# Recognition of a helical face on a capsular biosynthesis protein

A glutamate projects from a helical face of the target, a capsular biosynthesis protein, with a leucine and a proline to one side and charged residues to the other. This site was addressed by a 116-residue nanobody, varied through swaps chosen by a script. All structures and binding effects described here were predicted by computation, and none was measured.

Target sequence: MKRLVVDLDDTLTKNNPDLSYSDKEPNLPLIEKLREYKSEGFEILIQTARNMRTYQGAVGKINANTLPIIIEWLKKHDVPYDEIYVGKPWCGTEGFYIDDRAVRPSEFLSLSLEEINTLIETHK

Starting nanobody: EVQLVESGGGLVQPGRSLTLSCAASGFDFSNSYMGWYRQAPGKQRELVAAIGSLSNYYADSVKGRFTISRDNAKNSIYLQMNSLRPEDTALYYCAAFDYTSGREYWGQGTQVTVSS

Predicted complex (target, then binder):
């Protein structure tokens, strides 16, 4: 089974704290690479921590207030996806995610699938 | 040395057409994501159109009027702009993301002015 789990902010969007969520610029080279993976049989799942701090983890409020803005933005920029998840645990202001199958956006952009697979294998 | 050189801008009347060209050198053109951006005075730069190996992207404001294309033999991309409107007046930039180097490159821009 071929699946990509993709973050939203500072991954599908470009980092610009001065822009509202609806006005964030798309990371078009990354989105195009997602289309390439989808054409090779990968499903694309978006998982985001957006507004988990704002709503103190209340996923129902995120569904009501945040998700419509996300969907509109994804449609505006023709982002491919098969599933979308809100409520990703927020890592705080000074935390980070640790995962043996994770790659950085810059690695996803510059490495081939074979190179990414090698990177993941090396860290086991 | 990386270069992106835009050409084809100018002054045209509403409803007319222009073709912009961007000649690229100094990077892996065939392994790049390329596009056209524009910036009008007092406004933020905005994406107009982009082209990768699988797909083309167009801003809603230009869909149906503008066409992006790519010629790998000439290391060039083109923007065919039909049915030009005064709101299309802007400085148009060519941009490239080189997947091989992981770097983004920008041209100096070419002015398009649509006015009676």
């Amino acid at each position: 089974m071929k699946r990509l789990v993709v973050d939203l902010d500072d991954t599908l969007t470009k980092n610009n704290p001065d822009l509202s969520y609806s006005d964030k610029e798309p990371n078009l080279p990354l989105i195009e690479k997602l289309r390439e993976y989808k054409s090779e049989g990968f499903e694309i799942l978006i998982q985001t921590a957006r507004n988990m701090r704002t709503y103190q983890g209340a996923v129902g409020k995120i569904n009501a207030n945040t998700l419509p803005i996300i969907i509109e933005w994804l449609k505006k920029h023709d982002v491919p996806y098969d599933e979308i998840y809100v409520g990703k645990p927020w890592c705080g202001t000074e935390g980070f995610y640790i995962d043996d199958r994770a790659v950085r956006p810059s690695e996803f952009l510059s490495l081939s699938l074979e190179e990414i697979n090698t990177l993941i294998e090396t860290h086991k | 040395e990386v270069q992106l050189v835009e050409s084809g801008g100018g002054l045209v009347q509403p409803g007319r057409s222009l073709t912009l060209s961007c000649a690229a050198s100094g990077f892996d053109f065939s392994n790049s994501y390329m596009g056209w951006y524009r910036q009008a005075p007092g406004k933020q730069r905005e994406l107009v159109a982009a082209i990768g190996s699988l797909s083309n992207y167009y801003a809603d404001s230009v869909k149906g009027r503008f066409t992006i294309s790519r010629d790998n033999a000439k290391n060039s991309i083109y923007l065919q702009m039909n049915s030009l409107r005064p709101e299309d007046t802007a400085l148009y930039y060519c941009a490239a993301f080189d997947y091989t180097s992981g770097r983004e490159y920008w041209g100096q821009g070419t002015q398009v002015t649509v006015s009676s």

Numbering runs sequentially along each chain and follows no antibody scheme. In the starting model, the binder's CDR2 residues Ser53, Leu54 and Ser55 hydrogen-bonded to that glutamate, Glu32, while Tyr57 met target His77. The binder's Tyr33 (CDR1), Leu47 (framework), Phe97 and Tyr99 (both CDR3) together covered a nonpolar patch formed by target Leu28, Pro29 and Leu109. Each variant was made from and compared with the working design, the best so far, and its swaps were discarded unless it ranked higher.

## 1. S53H and Y99L

S53H with Y99L was a probable impairment to binding. Ser53 had hydrogen-bonded to target Glu32 and Glu36, while Tyr99 had bonded to the backbone of Pro29 and rested against Pro29, Lys33 and Leu109. Leucine lacks the hydroxyl for that bond, but the variant could not be placed reliably, and either swap may have been responsible.

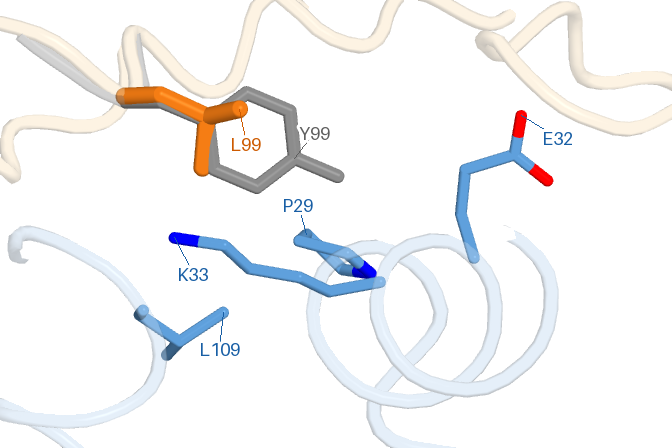
Y99L overlaid on the earlier pose, with the old side chain gray, the new one orange and target Pro29, Lys33 and Leu109 blue. In every panel, a dashed line is a polar contact in that particular model; a bond that most other predictions lack is treated as absent in the text.

## 2. G52E and S53D

With G52E and S53D, the binder was predicted to underperform the working design. In CDR2, Gly52 had grazed target Glu32, and Ser53 had bonded to Glu32 and Glu36. No dependable pose emerged, although repulsion is a reasonable inference when new carboxylates are set beside these glutamates.

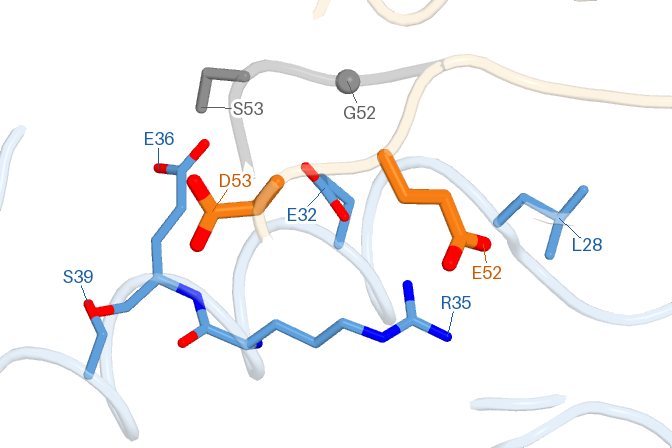
G52E and S53D overlaid on the earlier pose, near target Glu32, Arg35 and Glu36.

## 3. F97W and Y99W

The pair F97W and Y99W was computed to be highly detrimental to binding. Both original CDR3 rings had lain against target Pro29 and Leu109. Tryptophan preserves aromatic character but needs more room, so crowding may explain why the variant found no convincing orientation.

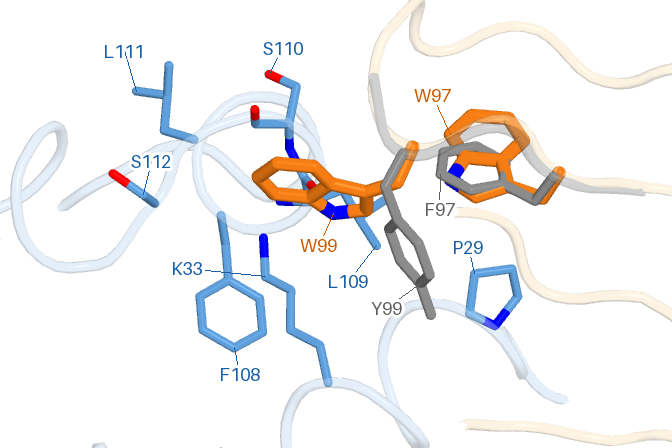
F97W and Y99W overlaid on the earlier pose, near target Pro29, Lys33 and Leu109.

## 4. D28T and F97Y

There was reason to expect that D28T and F97Y made binding much weaker. Binder Asp28, in CDR1, had made no lasting contact, whereas Phe97 had covered target Pro29 and Leu109. A hydroxyl could be costly against that nonpolar surface, but the new pose was uncertain and the swaps were not separated.

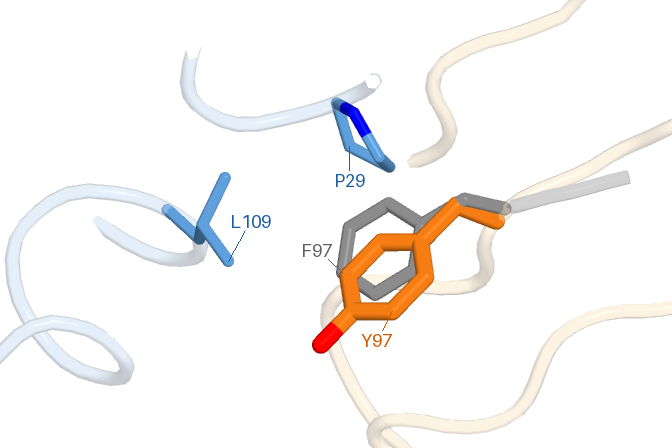
F97Y beside target Pro29 and Leu109.

## 5. G52K and E104Y

Following G52K and E104Y, the binder was predicted to bind far more weakly, and its placement was unresolved. Glu104 in CDR3 had lacked a steady partner, and Gly52 had only brushed target Glu32. Since variants with either charge at position 52 lost ground, space or backbone flexibility may have mattered more than charge.

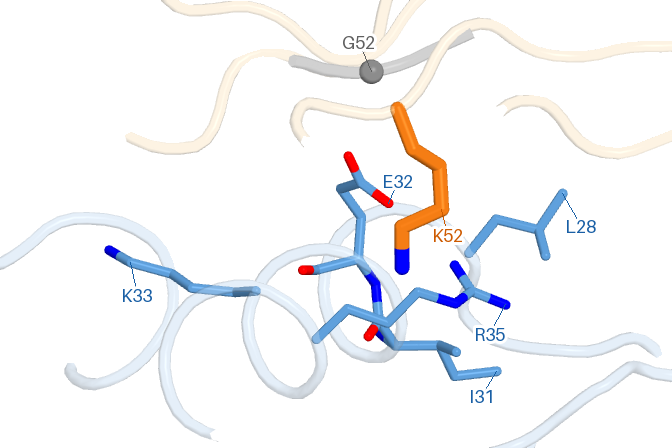
G52K overlaid on the earlier pose, near target Leu28, Glu32 and Arg35.

## 6. L54S and S55H

L54S and S55H were modelled together and appeared to enhance binding. Ser54 gave up the leucine's packing against target Arg35 and Glu36, but kept the backbone hydrogen bond to Glu32 and added a side-chain bond to it. His55 exchanged the serine's bonds to Glu32 and Arg35 for packing against Arg35 and Asp78 and a hydrogen bond to Asp78.

CDR2 thus retained the glutamate while reaching another acidic residue, which may explain the gain. Both swaps entered the working design.

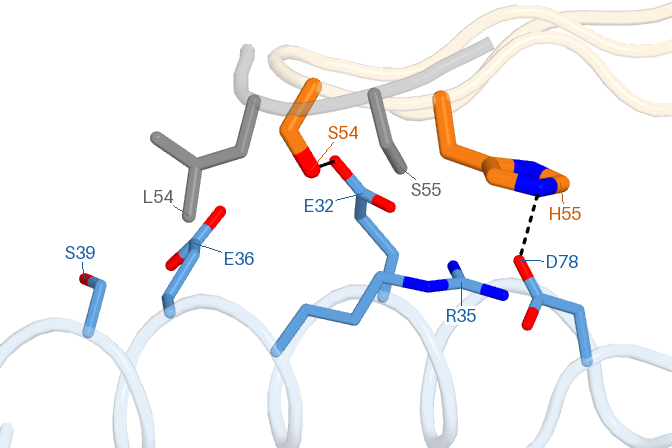
L54S and S55H beside target Glu32, Arg35, Glu36 and Asp78.

## 7. G52E and Y99K

G52E with Y99K was a probable impairment, and a large one. Glu52 would put an acid beside target Glu32, while Lys99 would replace a ring that covered Pro29 and Leu109 with a flexible, charged chain. Without a trustworthy pose, both explanations remained inferences.

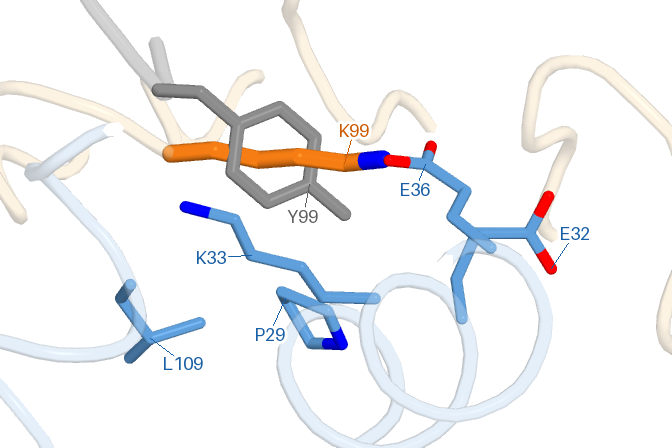
Y99K overlaid on the earlier pose, near target Pro29, Lys33 and Leu109.

## 8. Y33T and Y57W

Assessed with Y33T and Y57W, the binder fell far below the working design in predicted binding. Tyr33 had spanned target Leu28, Pro29 and Glu32, and Tyr57 had touched Leu28 and bonded to His77. Threonine may have been too short or tryptophan too bulky, but the new contacts could not be established.

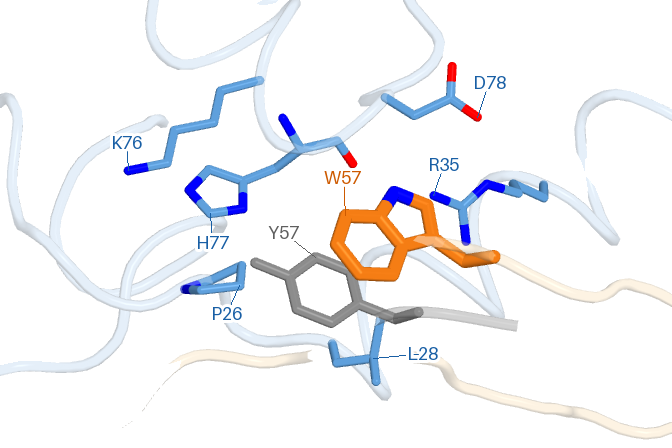
Y57W beside target Leu28, His77 and Asp78.

## 9. Y33F and Y99L

For predicted binding, Y33F with Y99L was strongly detrimental and left no well-defined complex. Both swaps removed hydroxyls near target Pro29, including the one presumably bonded to its backbone, and position 99 also lost its ring. Nonpolar character alone seemed insufficient at this patch.

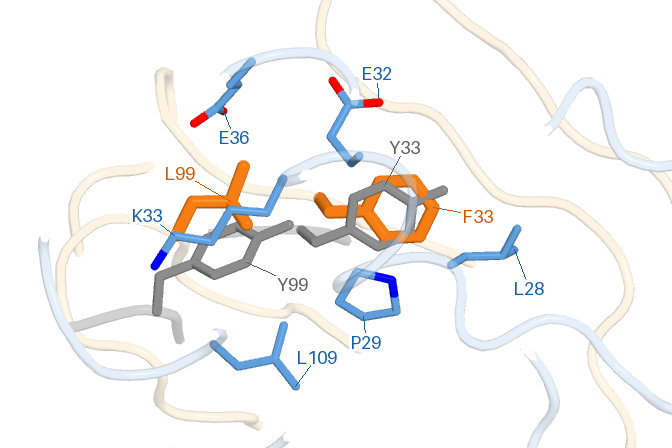
Y33F and Y99L beside target Leu28, Pro29, Glu32 and Leu109.

## 10. Y33N and S53D

Y33N and S53D were expected to make binding much weaker. Asparagine removed the broad ring that had covered target Leu28 and Pro29, and aspartate put negative charge where Ser53 had bonded to Glu32 and Glu36. Either could account for the lack of a settled pose.

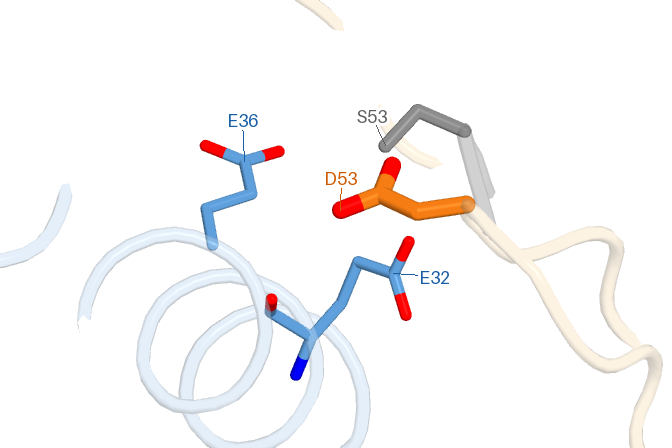
S53D overlaid on the earlier pose, near target Glu32 and Glu36.

## 11. Y57Q

Following Y57Q alone, the binder was predicted to bind far more strongly. Tyr57 had leaned on target Leu28 and His77 and hydrogen-bonded to His77. Gln57 bonded to Asp78 instead, while binder His55 lost its own bond to that residue.

A flexible, neutral amide is a suitable donor for a carboxylate, although this exchange of contacts does not by itself explain so large a gain. Gln57 was carried forward.

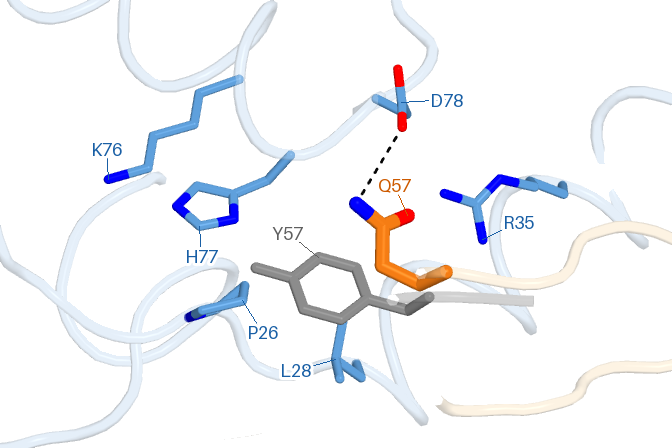
Y57Q beside target Leu28, His77 and Asp78.

## 12. S54W and G102L

In the model, S54W with G102L appeared to enhance binding. Trp54 lost the serine's side-chain bond to target Glu32 but kept the backbone bond, and spread its ring across Glu32, Arg35, Glu36 and Ser39. In CDR3, where Gly102 had made no persistent contact, Leu102 reached target Ser106, Leu109 and Ser110.

Long charged side chains offer carbon surface for packing, so both swaps plausibly helped by burying more of the target, though their shares were unknown. Both joined the working design.

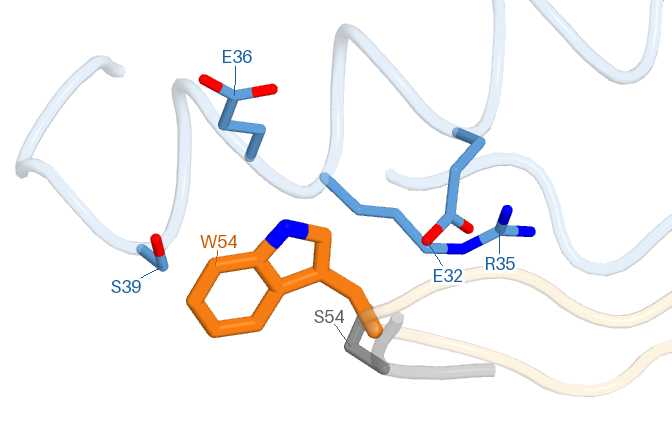
S54W beside target Glu32, Arg35, Glu36 and Ser39.

## 13. H55S and Q57E

H55S with Q57E was a probable impairment. Ser55 hydrogen-bonded to target Glu32 and Arg35 but lost the histidine's packing against Asp78. Glu57 formed a salt bridge with Arg35, yet placed its charge close to Asp78, the glutamine's former partner. Repulsion and lost packing may have outweighed the new bonds.

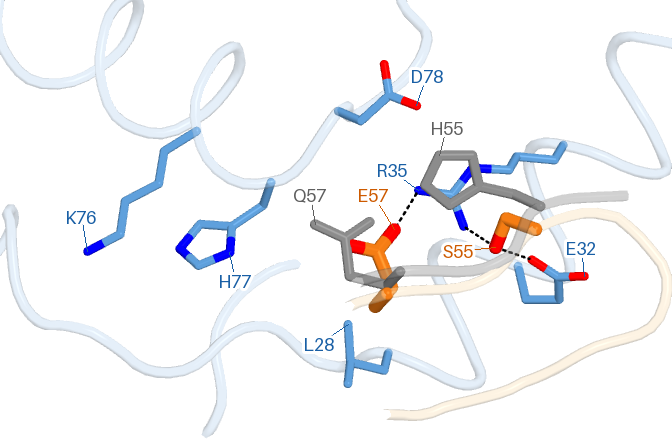
H55S and Q57E beside target Glu32, Arg35 and Asp78.

## 14. H55S and Y99L

With H55S and Y99L, the modelled binder greatly underperformed the working design and could not be positioned with confidence. The swaps removed rings that had rested on target Arg35 and Asp78, and on Pro29 and Leu109. Every variant lacking Tyr99 had fared worse, suggesting that its packing and its bond to the Pro29 backbone mattered, although it was never changed alone.

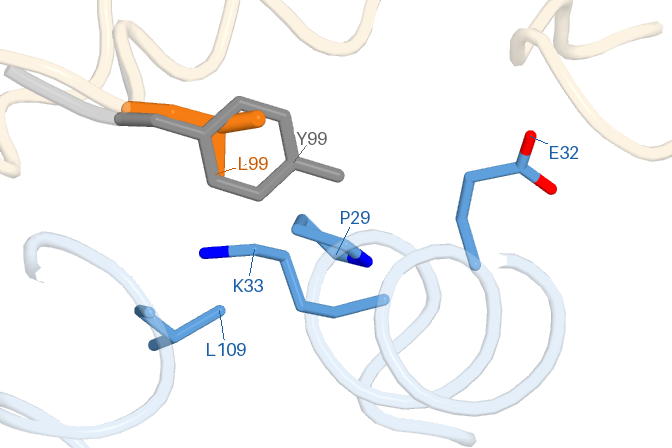
Y99L overlaid on the earlier pose, near target Pro29 and Leu109.

## 15. Y33M and F97L

Y33M with F97L was computed to be severely detrimental to binding. The original rings had shared target Pro29, with Tyr33 extending to Leu28 and Glu32, and Phe97 to Leu109. Aromatic faces often pack well against proline, and flexible aliphatic chains may be poor substitutes, though no reliable structure showed this.

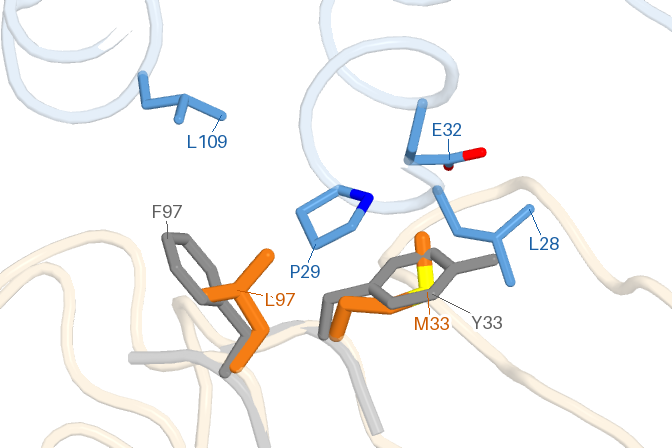
Y33M and F97L overlaid on the earlier pose, near target Leu28, Pro29 and Leu109.

## 16. W54G and H55S

There was reason to expect that W54G and H55S made binding far weaker. Gly54 merely skimmed target Glu32, and Ser55 bonded to Glu32 in place of packing against Arg35 and Asp78. Binder Gln57 switched its bond from Asp78 to Arg35. Ser53 gained a bond to target Glu36 and Tyr99 reached Lys33, but these apparently could not repay the lost contacts.

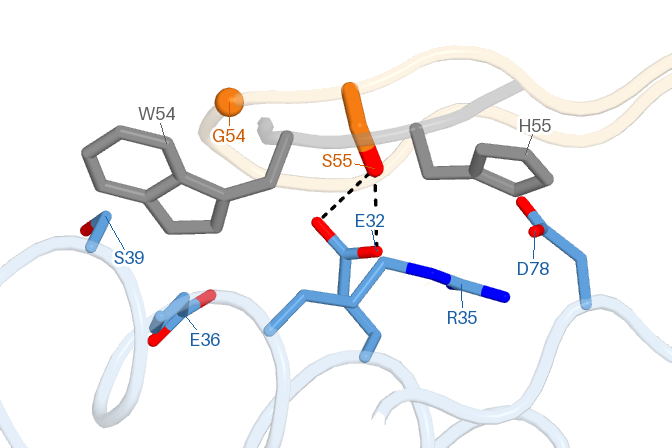
W54G and H55S beside target Glu32, Arg35, Glu36 and Asp78.

## 17. Q57Y and L102G

Following Q57Y and L102G, predicted binding was much weaker. Tyr57 left target Asp78 for Leu28 and His77, and binder His55 regained its bond to Asp78. Gly102 abandoned target Ser106 and Leu109 and scarcely reached Ser110. The result agreed with variant 11, but did not establish a separate contribution from Leu102.

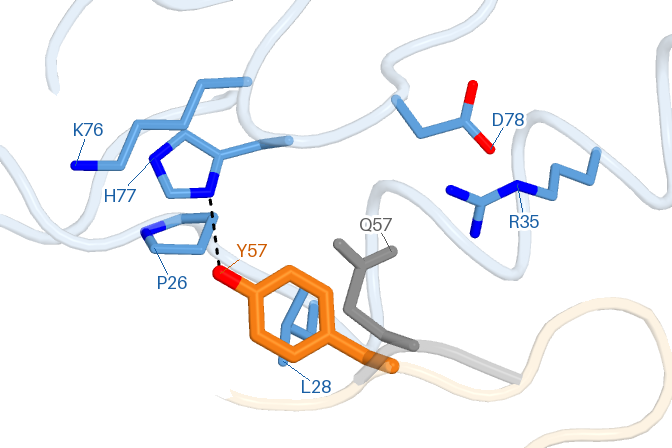
Q57Y beside target Leu28, His77 and Asp78.

## 18. Y33F and H55Q

Y33F and H55Q, modelled together, appeared to impair binding. Phe33 kept the tyrosine's packing partners, whereas Gln55 held no stable contact. Binder Trp54 also lost its packing against target Glu32 and Glu36, and Gln57 its bond to Asp78, though Ser53 gained a bond to Glu36. His55 may have helped organize CDR2, but a cost from Y33F could not be excluded.

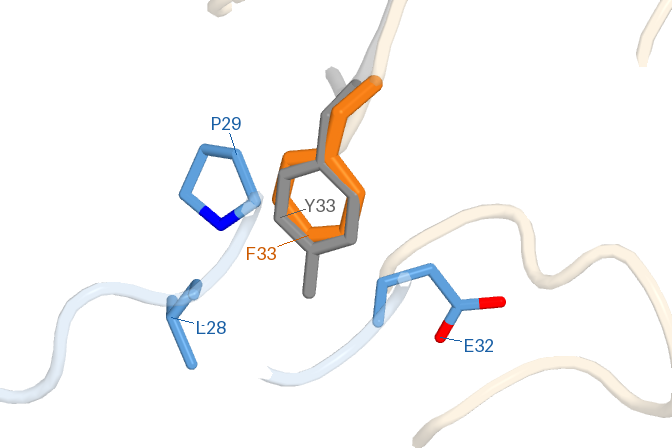
Y33F beside target Leu28, Pro29 and Glu32.

## 19. S53Y

S53Y was a probable impairment to binding. Tyr53 kept the serine's backbone hydrogen bond to target Glu32, and its ring gained no partner. The unchanged contacts did not explain the decline.

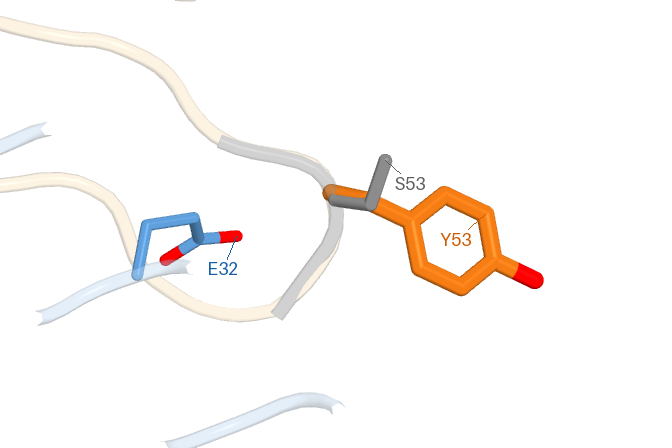
S53Y beside target Glu32.

## What the target wants from a binder

The best design was variant 12, which carried L54W, S55H, Y57Q and G102L relative to the start. It was predicted to bind far better than the starting nanobody, through a confidently modelled interface.

Final nanobody: EVQLVESGGGLVQPGRSLTLSCAASGFDFSNSYMGWYRQAPGKQRELVAAIGSWHNQYADSVKGRFTISRDNAKNSIYLQMNSLRPEDTALYYCAAFDYTSLREYWGQGTQVTVSS

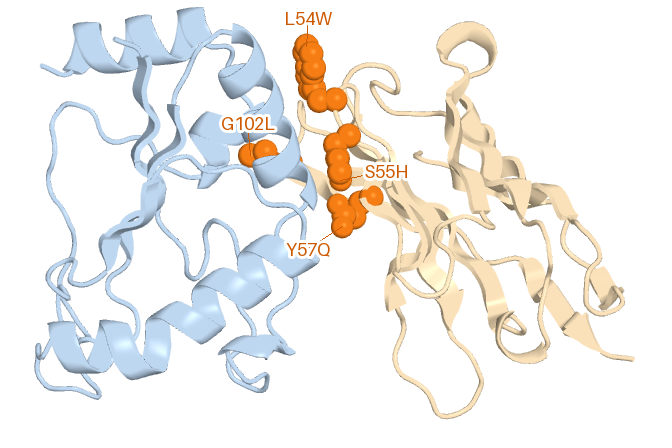
The whole final complex, with the target pale blue, the binder pale orange and the side chains that differ from the start as orange spheres.

The predictions favor aromatic cover over target Leu28, Pro29 and Leu109. Binder Tyr33, Phe97 and Tyr99 supplied it, with Leu47 alongside and Tyr99 bonded to the Pro29 backbone. A nonpolar side chain at binder position 102 extended this cover toward target Ser106 and Ser110.

Around target Glu32, they favor backbone hydrogen bonds from binder positions 53 and 54, small residues at 52 and 53, and a broad ring at 54. Toward target Arg35 and Asp78, they favor histidine at 55 and a neutral amide at 57, the only gain traced to a single swap.

They disfavor acidic side chains near target Glu32, Glu36 or Asp78, added bulk at binder positions 52 and 53, and replacement of the rings around target Pro29. Most of these cautions rest on paired swaps, so they apply more firmly to each region than to any one residue.